The surface this nanobody covers, on a DUF488 family protein from the Terrabacteria group, is mostly helical. It combines a patch of leucines with a histidine, a few acidic residues and several arginines, whose long side chains offer carbon for packing as well as charged tips.

The target sequence is: MTSTQVRVQRVYDTRRADGGARVLVDRVWPRGISKKDLHLDDWNSDVAPSSGLRKWYGHDPGKFAEFRRRYHAELREPNARQALERLLDQARDGVLVLLTATKDVEHSHAAVLADLLQR

The starting nanobody sequence is: EVQLVESGGGLVQPGGSLRLSCAASGFFFILMDMSWVRQAPGKGLEWIGTITWKGDTYYNPSLKSLVTISRDNSKNTLYLQMNSLRAEDTATYYCAASSENDDPSDLSALLYWGQGTTVTVSS

A model of the two together, with the target as the first chain:
């Protein structure tokens, strides 16, 4: 049921994916970025992994499969589920750009979210 | 909009087999537990079984030997395989979804329901 209209972009990437809603999906505001520079439409911190899961993961690509499983479990919790549903609504309204400070975008929570939203 | 659409019902001879499908859209199927429930004419709802988001299955003990539930997350589709069908298996069969799994046989926890597909077992 998913659309190809969901993209993931690093907040530090100077190239912009334009033409859609820009939603920050990190729990913590990116270091060194002002609100003017980021051009956010929304900051959806409730969809982000818990601090404990993020610390355990440490962005280790070897842990990504287990990270995805644990993150899926967190997304079933009521507050995270509601936050995820807001992202789905935004994806249905047009292009949705998920913004993250994470360095390895392909092994990030934003990549997990993009996959869920496009299914 | 959330949709659950069952298909595959129809007329089948006693002793026969039938596979029902449930196509899901409008919600995060891969994160949900999915259930089959049936209602025979003039009877109440009867839980058939549940497959969790992780793929674990739980069945009504009285039906366990006759049914198999599976899911294909790549197609957002839930399946029910029924074998050795009898006249008493005549019913409307519903698929349903929940995000909570404390008691898979608790029908009040089911959030989304399909409209059902009718199976008639008759000579």
């Amino acid at each position: 049921m998913t659309s190809t209209q969901v993209r993931v972009q690093r907040v530090y990437d100077t190239r912009r994916a334009d033409g859609g809603a820009r939603v920050l999906v990190d729990r913590v505001w990116p270091r060194g970025i002002s609100k003017k520079d980021l051009h956010l439409d929304d900051w959806n911190s409730d969809v982000a992994p818990s601090s404990g899961l993020r610390k355990w993961y440490g962005h280790d690509p070897g842990k990504f499969a287990e990270f995805r499983r644990r993150y899926h479990a967190e997304l079933r919790e009521p507050n995270a589920r509601q936050a995820l549903e807001r992202l789905l609504d935004q994806a249905r309204d047009g292009v949705l750009v998920l913004l993250t400070a994470t360095k390895d975008v392909e092994h990030s929570h934003a990549a997990v979210l993009a996959d869920l939203l496009q299914r | 909009e959330v949709q659950l659409v069952e298909s595959g019902g129809g007329l089948v001879q006693p002793g026969g087999s039938l596979r029902l499908s449930c196509a899901a859209s409008g919600f995060f199927f891969i994160l949900m537990d999915m259930s089959w429930v049936r209602q025979a004419p003039g009877k109440g709802l009867e839980w058939i079984g549940t497959i969790t988001w992780k793929g674990d299955t739980y069945y009504n003990p009285s039906l366990k030997s006759l049914v198999t539930i599976s899911r294909d997350n790549s197609k957002n589709t839930l399946y029910l395989q029924m074998n050795s069908l009898r006249a008493e298996d005549t019913a409307t069969y519903y698929c349903a979804a929940s995000s909570e799994n404390d008691d898979p046989s608790d029908l009040s926890a089911l959030l989304y329901w399909g409209q059902g597909t009718t199976v008639t077992v008759s000579s």

Every structure and binding change described here is a computational prediction, and none has been observed experimentally. Residues are numbered sequentially along each chain, without an antibody numbering scheme.

At the start, the binder's CDR1 loop lays Phe28 against target Leu84, Glu85, Leu88, Leu116 and Leu117. Binder Leu31 contacts target His72 and Leu116 and makes a backbone hydrogen bond to Arg76, which also forms a salt bridge with binder Asp33. In CDR2, Trp53 rests on target His72, Ala73 and Arg76, while Ser99 in CDR3 hydrogen-bonds to target Arg76 and Arg81. Each design below is built on and compared with the working design, meaning the best one so far.

The M32Y/K54R variant is predicted to be a better binder than the starting nanobody. In CDR1, Met32 only grazes target Arg76, whereas Tyr32 lies against Arg81, and binder Ile30 gains contact with target Leu116. The CDR2 replacement leaves a positive charge near target Arg69, as before. Aromatic rings pair well with arginine, so the tyrosine is a plausible contributor, though its effect is not isolated. Both replacements enter the working design.

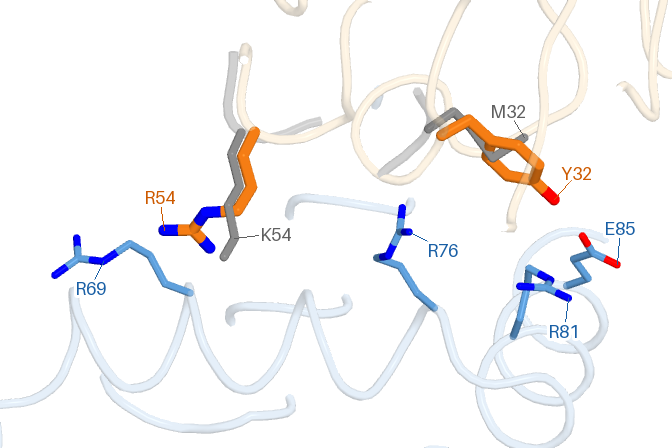
M32Y/K54R near target Arg69, Arg76, Arg81 and Glu85, with old side chains in gray, new ones in orange and target residues in blue. In every panel, a dashed line is a polar contact in that particular model; the text follows the consensus of the predictions, so the two can differ.

Compared with the working design, the binder carrying G26R/F28Y shows a large loss of predicted affinity. Gly26 had only brushed target Leu88, while Phe28 sat among the leucines, and the variant cannot be placed reliably on the target. A hydroxyl in that greasy patch, or another arginine facing a positive surface, could be responsible. Neither replacement is kept.

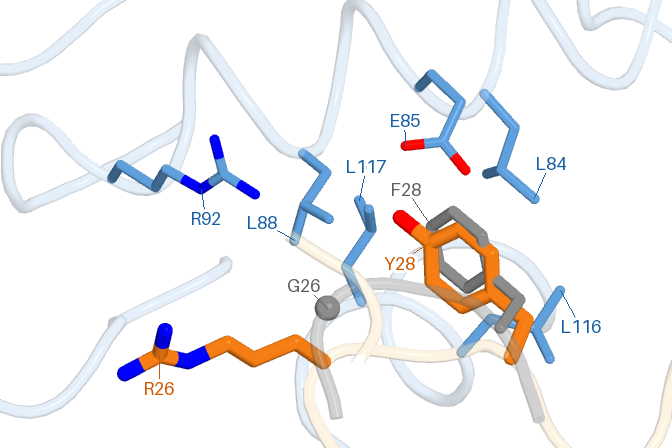
G26R/F28Y with target Leu84, Glu85, Leu88, Arg92, Leu116 and Leu117.

The Y32E/W53Y variant is expected to bind far more weakly than the working design. It changes both the ring on target Arg81 and the ring on His72, Ala73 and Arg76, and no dependable complex emerges. Glutamate might seem a natural partner for arginine, but opposite charge may not repay lost packing. The pair is dropped.

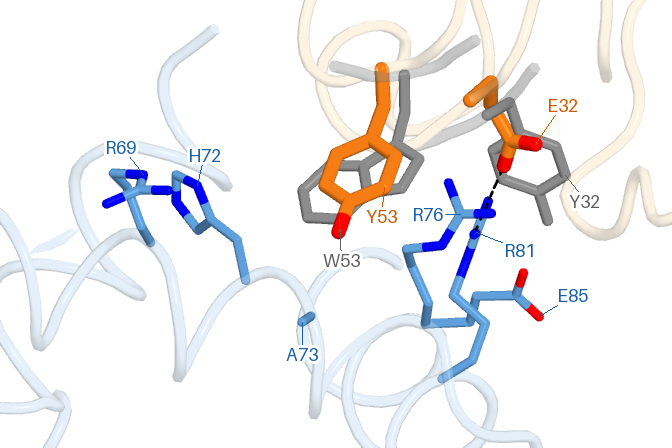
Y32E/W53Y with target His72, Ala73, Arg76 and Arg81.

G26Q is predicted to make the nanobody bind about as well as before. Glycine barely reaches target Leu88, and glutamine merely skims Leu88 and Arg92. This CDR1 position seems to lie at the rim, where a side chain can fit without adding much. The working design keeps Gly26.

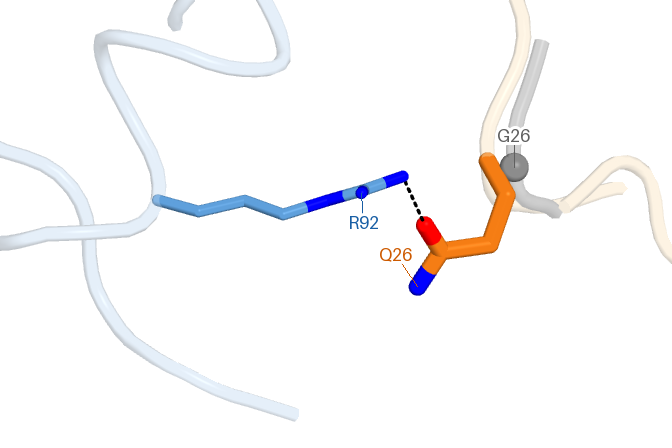
G26Q beside target Arg92.

In the model, the L31S variant looks like a far worse binder than the working design. Leu31 had contacted target His72 and made the backbone hydrogen bond to Arg76, and with serine the binding position becomes uncertain. Serine has the same backbone groups, so this single replacement suggests that the leucine's nonpolar bulk is what matters. Leu31 stays.

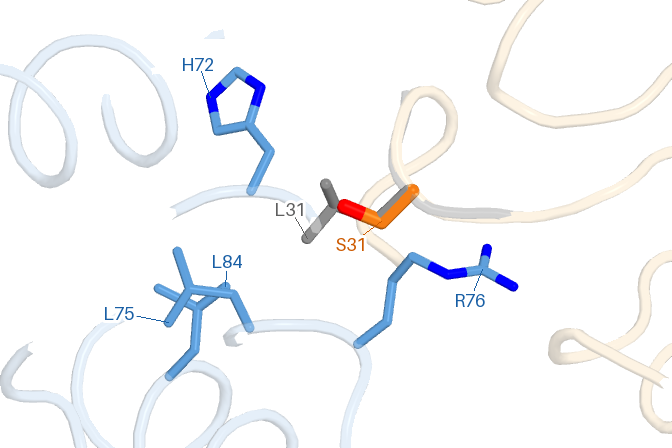
L31S laid onto the earlier design's pose, with target His72, Leu75, Arg76 and Leu84.

The F28Y/L31K variant is computed to be a much worse binder than the working design. It has no well-defined placement to compare with the old contacts of Phe28 on the target's leucines and Leu31 on its His72. Both replacements add polarity, and lysine would bring positive charge near target Arg76, so either could be costly. Both are set aside.

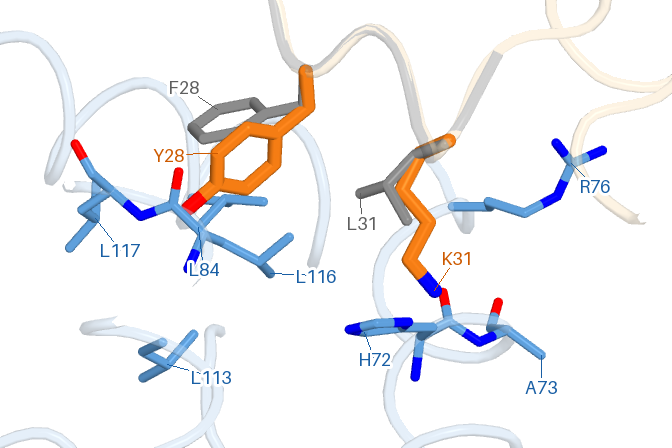
F28Y/L31K laid onto the earlier design's pose, with target His72, Arg76, Leu84, Leu116 and Leu117.

Relative to the working design, the binder carrying F28L/W53Y shows essentially no change in predicted affinity. Yet it shifts on the target. Leu28 contacts target Arg81, Leu84 and Glu85, giving up Leu88, Leu116 and Leu117, while Tyr53 keeps His72 and exchanges Ala73 and Arg76 for Leu116. Binder Leu31 gains packing against target Arg76, Leu84 and Leu116. The Asp33 salt bridge disappears, as does the close approach of binder Arg54 to target Arg69. Gains and losses apparently cancel, and the working design is unchanged.

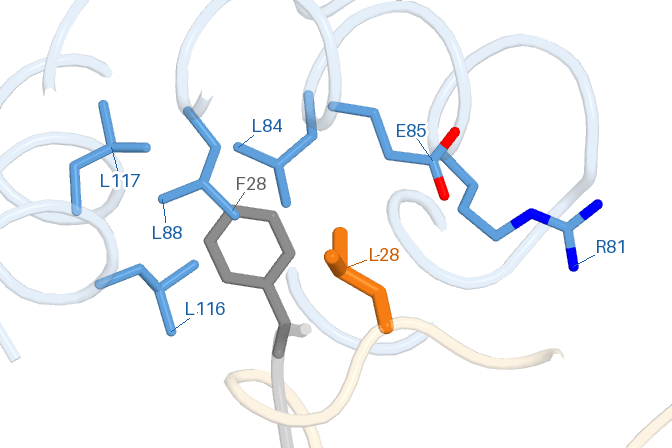
F28L with target Arg81, Leu84, Glu85, Leu88, Leu116 and Leu117.

The Y32H/S99Y variant is expected to bind much more weakly than the working design. There, Tyr32 leans on target Arg81 and Ser99 lightly touches Arg76 and Arg81, but the variant's contacts cannot be assigned with confidence. Histidine offers a smaller ring, and tyrosine may crowd the space serine occupied. Neither is carried forward.

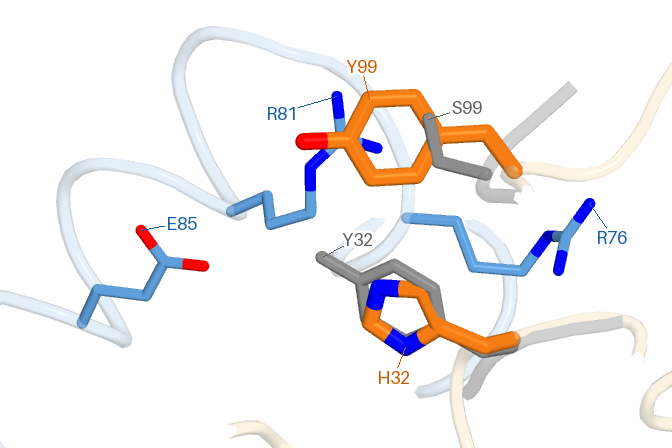
Y32H/S99Y laid onto the earlier design's pose, with target Arg76, Arg81 and Glu85.

I30Y/W53D makes the nanobody bind far worse in the prediction. Ile30 had rested on target Leu116 and Trp53 on His72, Ala73 and Arg76, and no convincing arrangement replaces these contacts. Aspartate removes a broad nonpolar face, while tyrosine may be too bulky at position 30. This pair is also discarded.

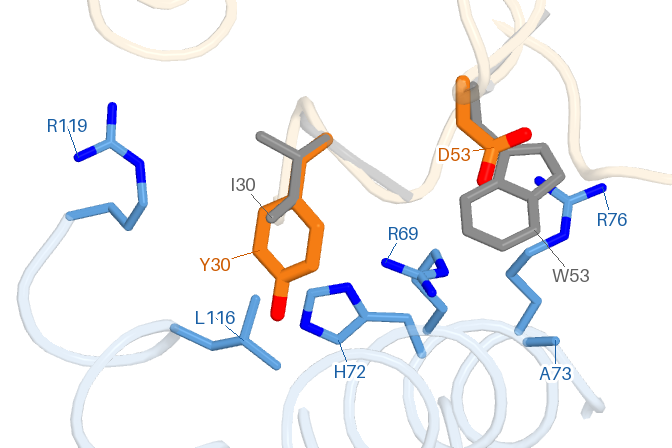
I30Y/W53D laid onto the earlier design's pose, with target His72, Ala73, Arg76 and Leu116.

As modelled, the F28I variant looks like a better binder than the working design. The binder shifts, and Ile28 lies against target Arg81, Leu84 and Glu85, releasing Leu88, Leu116 and Leu117. Binder Leu31 gains packing with target Arg76, Leu84 and Leu116, although Asp33 loses its salt bridge and Trp53 leaves target Ala73 and Arg76.

A smaller aliphatic residue at position 28 may let Leu31 settle into the leucine patch. Leu28 came with a similar shift and no net gain, but it was paired with W53Y, so the two isomers cannot be compared cleanly. F28I joins the working design.

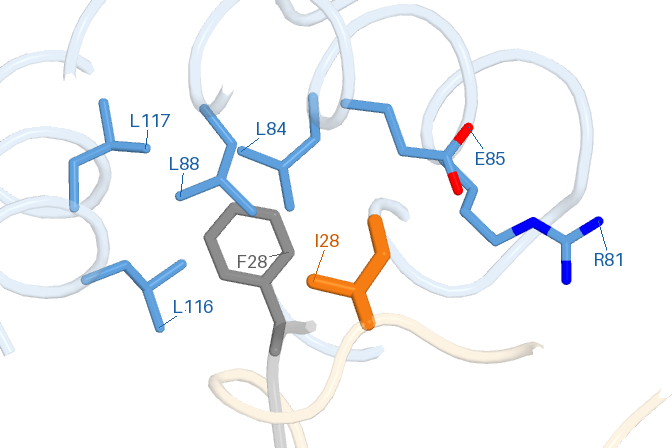
F28I with target Arg81, Leu84, Glu85, Leu88, Leu116 and Leu117.

The L31W/Y32Q variant is predicted to be a far worse binder than the new working design. Leu31 now nestles among target His72, Leu75, Arg76, Leu84 and Leu116, and Tyr32 lies on Arg76. The variant finds no reliable fit, perhaps because tryptophan overfills the first site or glutamine cannot stand in for the ring. Neither replacement is retained.

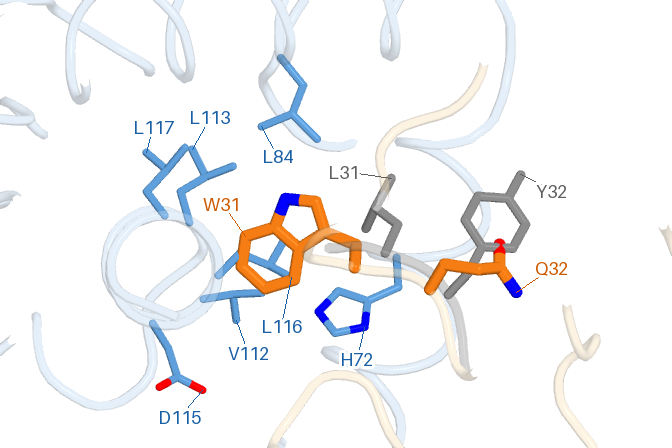
L31W/Y32Q laid onto the earlier design's pose, with target His72, Leu84, Leu116 and Leu117.

Against the working design, the binder carrying L31F/W53F shows a steep loss of computed affinity. Leu31 had occupied the leucine patch and Trp53 had spanned target Arg68, His72, Leu116 and Arg119, but where the phenylalanines sit is uncertain. Both are hydrophobic, which suggests that shape matters as well as greasiness. The working design stands.

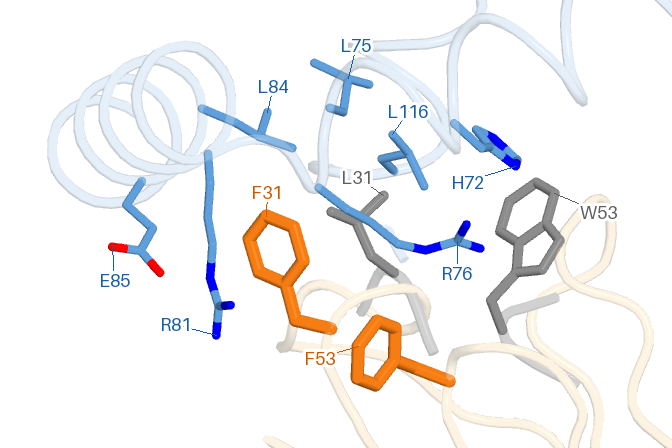
L31F/W53F with target His72, Leu75, Arg76, Leu84 and Leu116.

The L31H/Y32D variant is predicted to show far weaker binding than the working design. It puts a polar ring where Leu31 met the target's leucines and a short acid where Tyr32 covered target Arg76. Without a trustworthy complex, lost packing at either site is only a likely explanation. Both replacements are dropped.

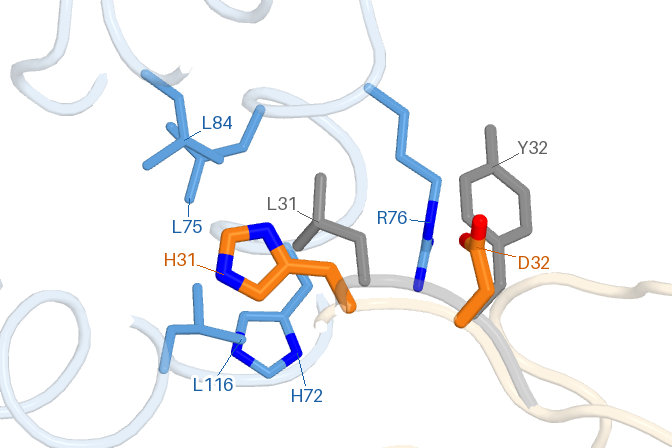
L31H/Y32D laid onto the earlier design's pose, with target His72, Leu75, Arg76, Leu84 and Leu116.

I28P/R54Y is expected to make the nanobody bind much worse. Ile28 had contacted target Arg81, Leu84 and Glu85. Binder Arg54, despite the nearby positive charges of target Arg68 and Arg119, had lain against Arg119 with a backbone hydrogen bond. The new placement is unresolved, but proline may distort CDR1, or tyrosine may disturb the CDR2 contact. Neither is kept.

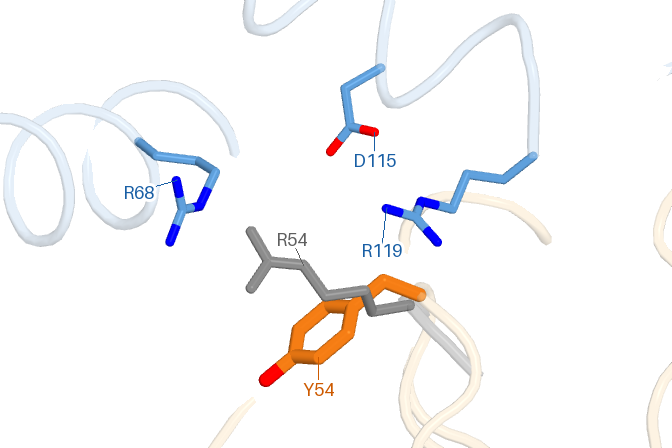
R54Y with target Arg68, Asp115 and Arg119.

The Y32N variant looks, by prediction, like a much worse binder than the working design. Tyr32 lies against target Arg76, whereas Asn32 holds no consistent contact with the target. This replacement isolates position 32 and suggests that a short polar side chain lacks the reach and flat surface to engage the arginine. Tyr32 stays.

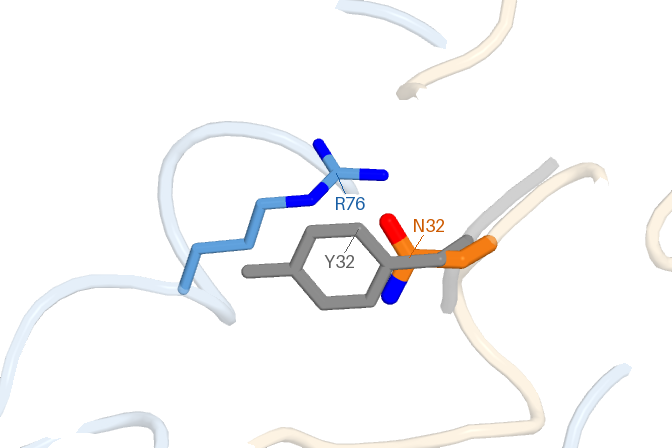
Y32N beside target Arg76.

The I30F/L31Y variant is computed to be a far worse binder than the working design. Ile30 had contacted target Leu88 and Leu116, next to binder Leu31 in the leucine patch, and the variant cannot be positioned reliably. Two adjacent rings may be too much for this space. Neither is kept.

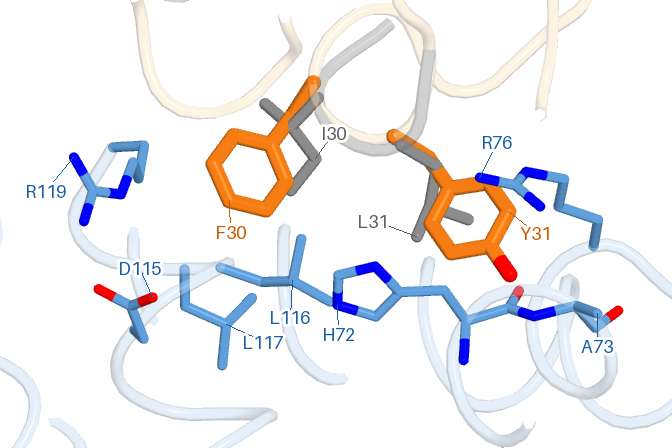
I30F/L31Y laid onto the earlier design's pose, with target His72, Arg76, Leu116 and Leu117.

In comparison to the working design, the binder carrying W53L/S99P shows a gain in predicted affinity. Leu53 retains only target His72 from the tryptophan's contacts with Arg68, His72, Leu116 and Arg119, and binder Pro99, like serine, just grazes target Arg76. These contacts do not explain the gain. Proline might stiffen CDR3, or leucine might give neighbouring residues room, but neither can be credited alone. Both enter the working design.

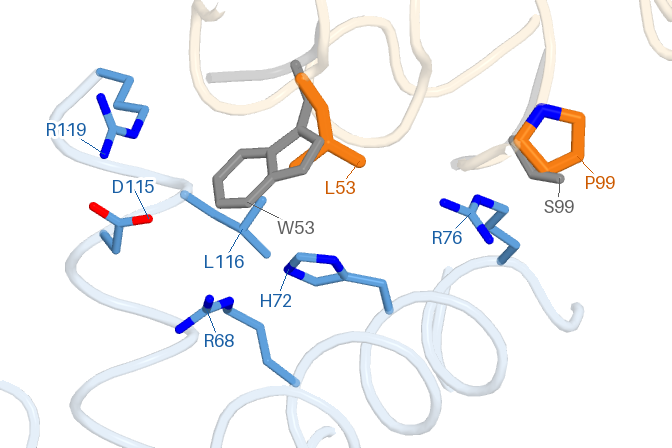
W53L/S99P with target Arg68, His72, Arg76, Asp115, Leu116 and Arg119.

The I30M/L31I variant is expected to bind more weakly than the working design. Met30 keeps target Leu88 and Leu116 and adds Leu84. Ile31 preserves the leucine's contacts with target Leu75, Arg76, Leu84 and Leu116, including the backbone hydrogen bond. The contacts therefore do not account for the loss, though methionine's flexibility or isoleucine's different branching might. The pair is not adopted.

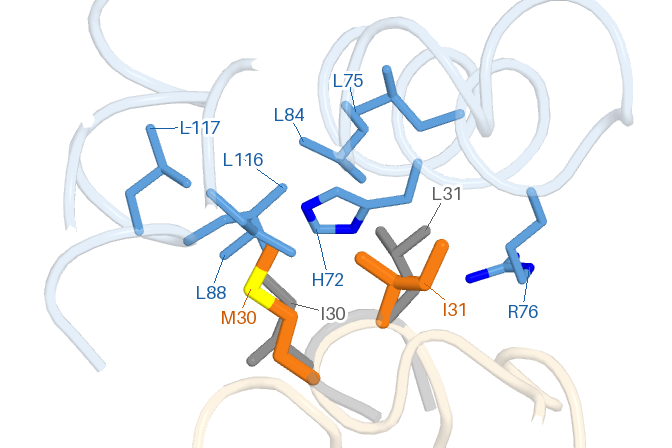
I30M/L31I with target Leu75, Arg76, Leu84, Leu88 and Leu116.

The best design overall carries F28I/M32Y/W53L/K54R/S99P. It is predicted to bind far better than the start, with moderate confidence in its modelled interface.

Its sequence is: EVQLVESGGGLVQPGGSLRLSCAASGFIFILYDMSWVRQAPGKGLEWIGTITLRGDTYYNPSLKSLVTISRDNSKNTLYLQMNSLRAEDTATYYCAASPENDDPSDLSALLYWGQGTTVTVSS

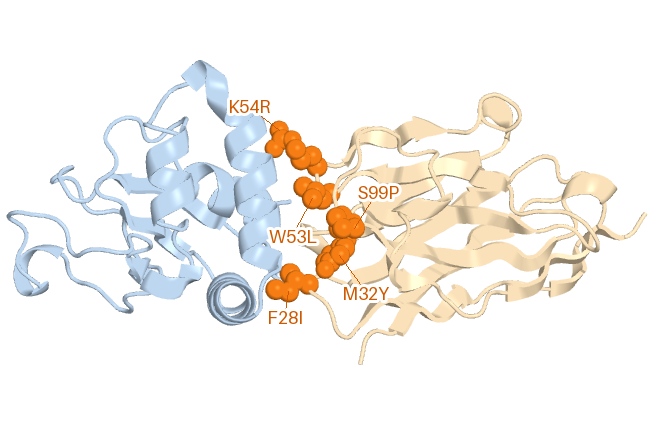
The whole final complex, with the target in pale blue, the binder in pale orange and side chains that differ from the start as orange spheres.

The predictions favor a binder that meets this target's leucines with medium-sized aliphatic side chains in CDR1. Leu31 is central, fitting against target Leu75, Arg76, Leu84 and Leu116. Binder Ile30 covers target Leu88 and Leu116, Ile28 meets Arg81, Leu84 and Glu85, and Tyr32 supplies a ring for Arg76. In CDR2, Leu53 contacts target His72, while Arg54 forms a salt bridge with Asp115 and a backbone hydrogen bond to Arg119. These two and Pro99 are supported only as parts of paired replacements.

Further contacts come from positions that are never varied. In CDR3, Glu100 engages target Arg69 and His72, and Asp102 forms a salt bridge with Arg69. Framework Asn73 and Lys75 reach target Arg119 and Met1, respectively.

The clearest things to avoid are small polar residues at binder positions 31 and 32. Designs with a ring or charge at 31, an acid at 32, a ring at 30, or tyrosine or proline at 28 also fare badly in the predictions, though each carries a second replacement. For all its arginines, this surface appears to want well-fitted nonpolar packing at its centre, with charged partners around the edge.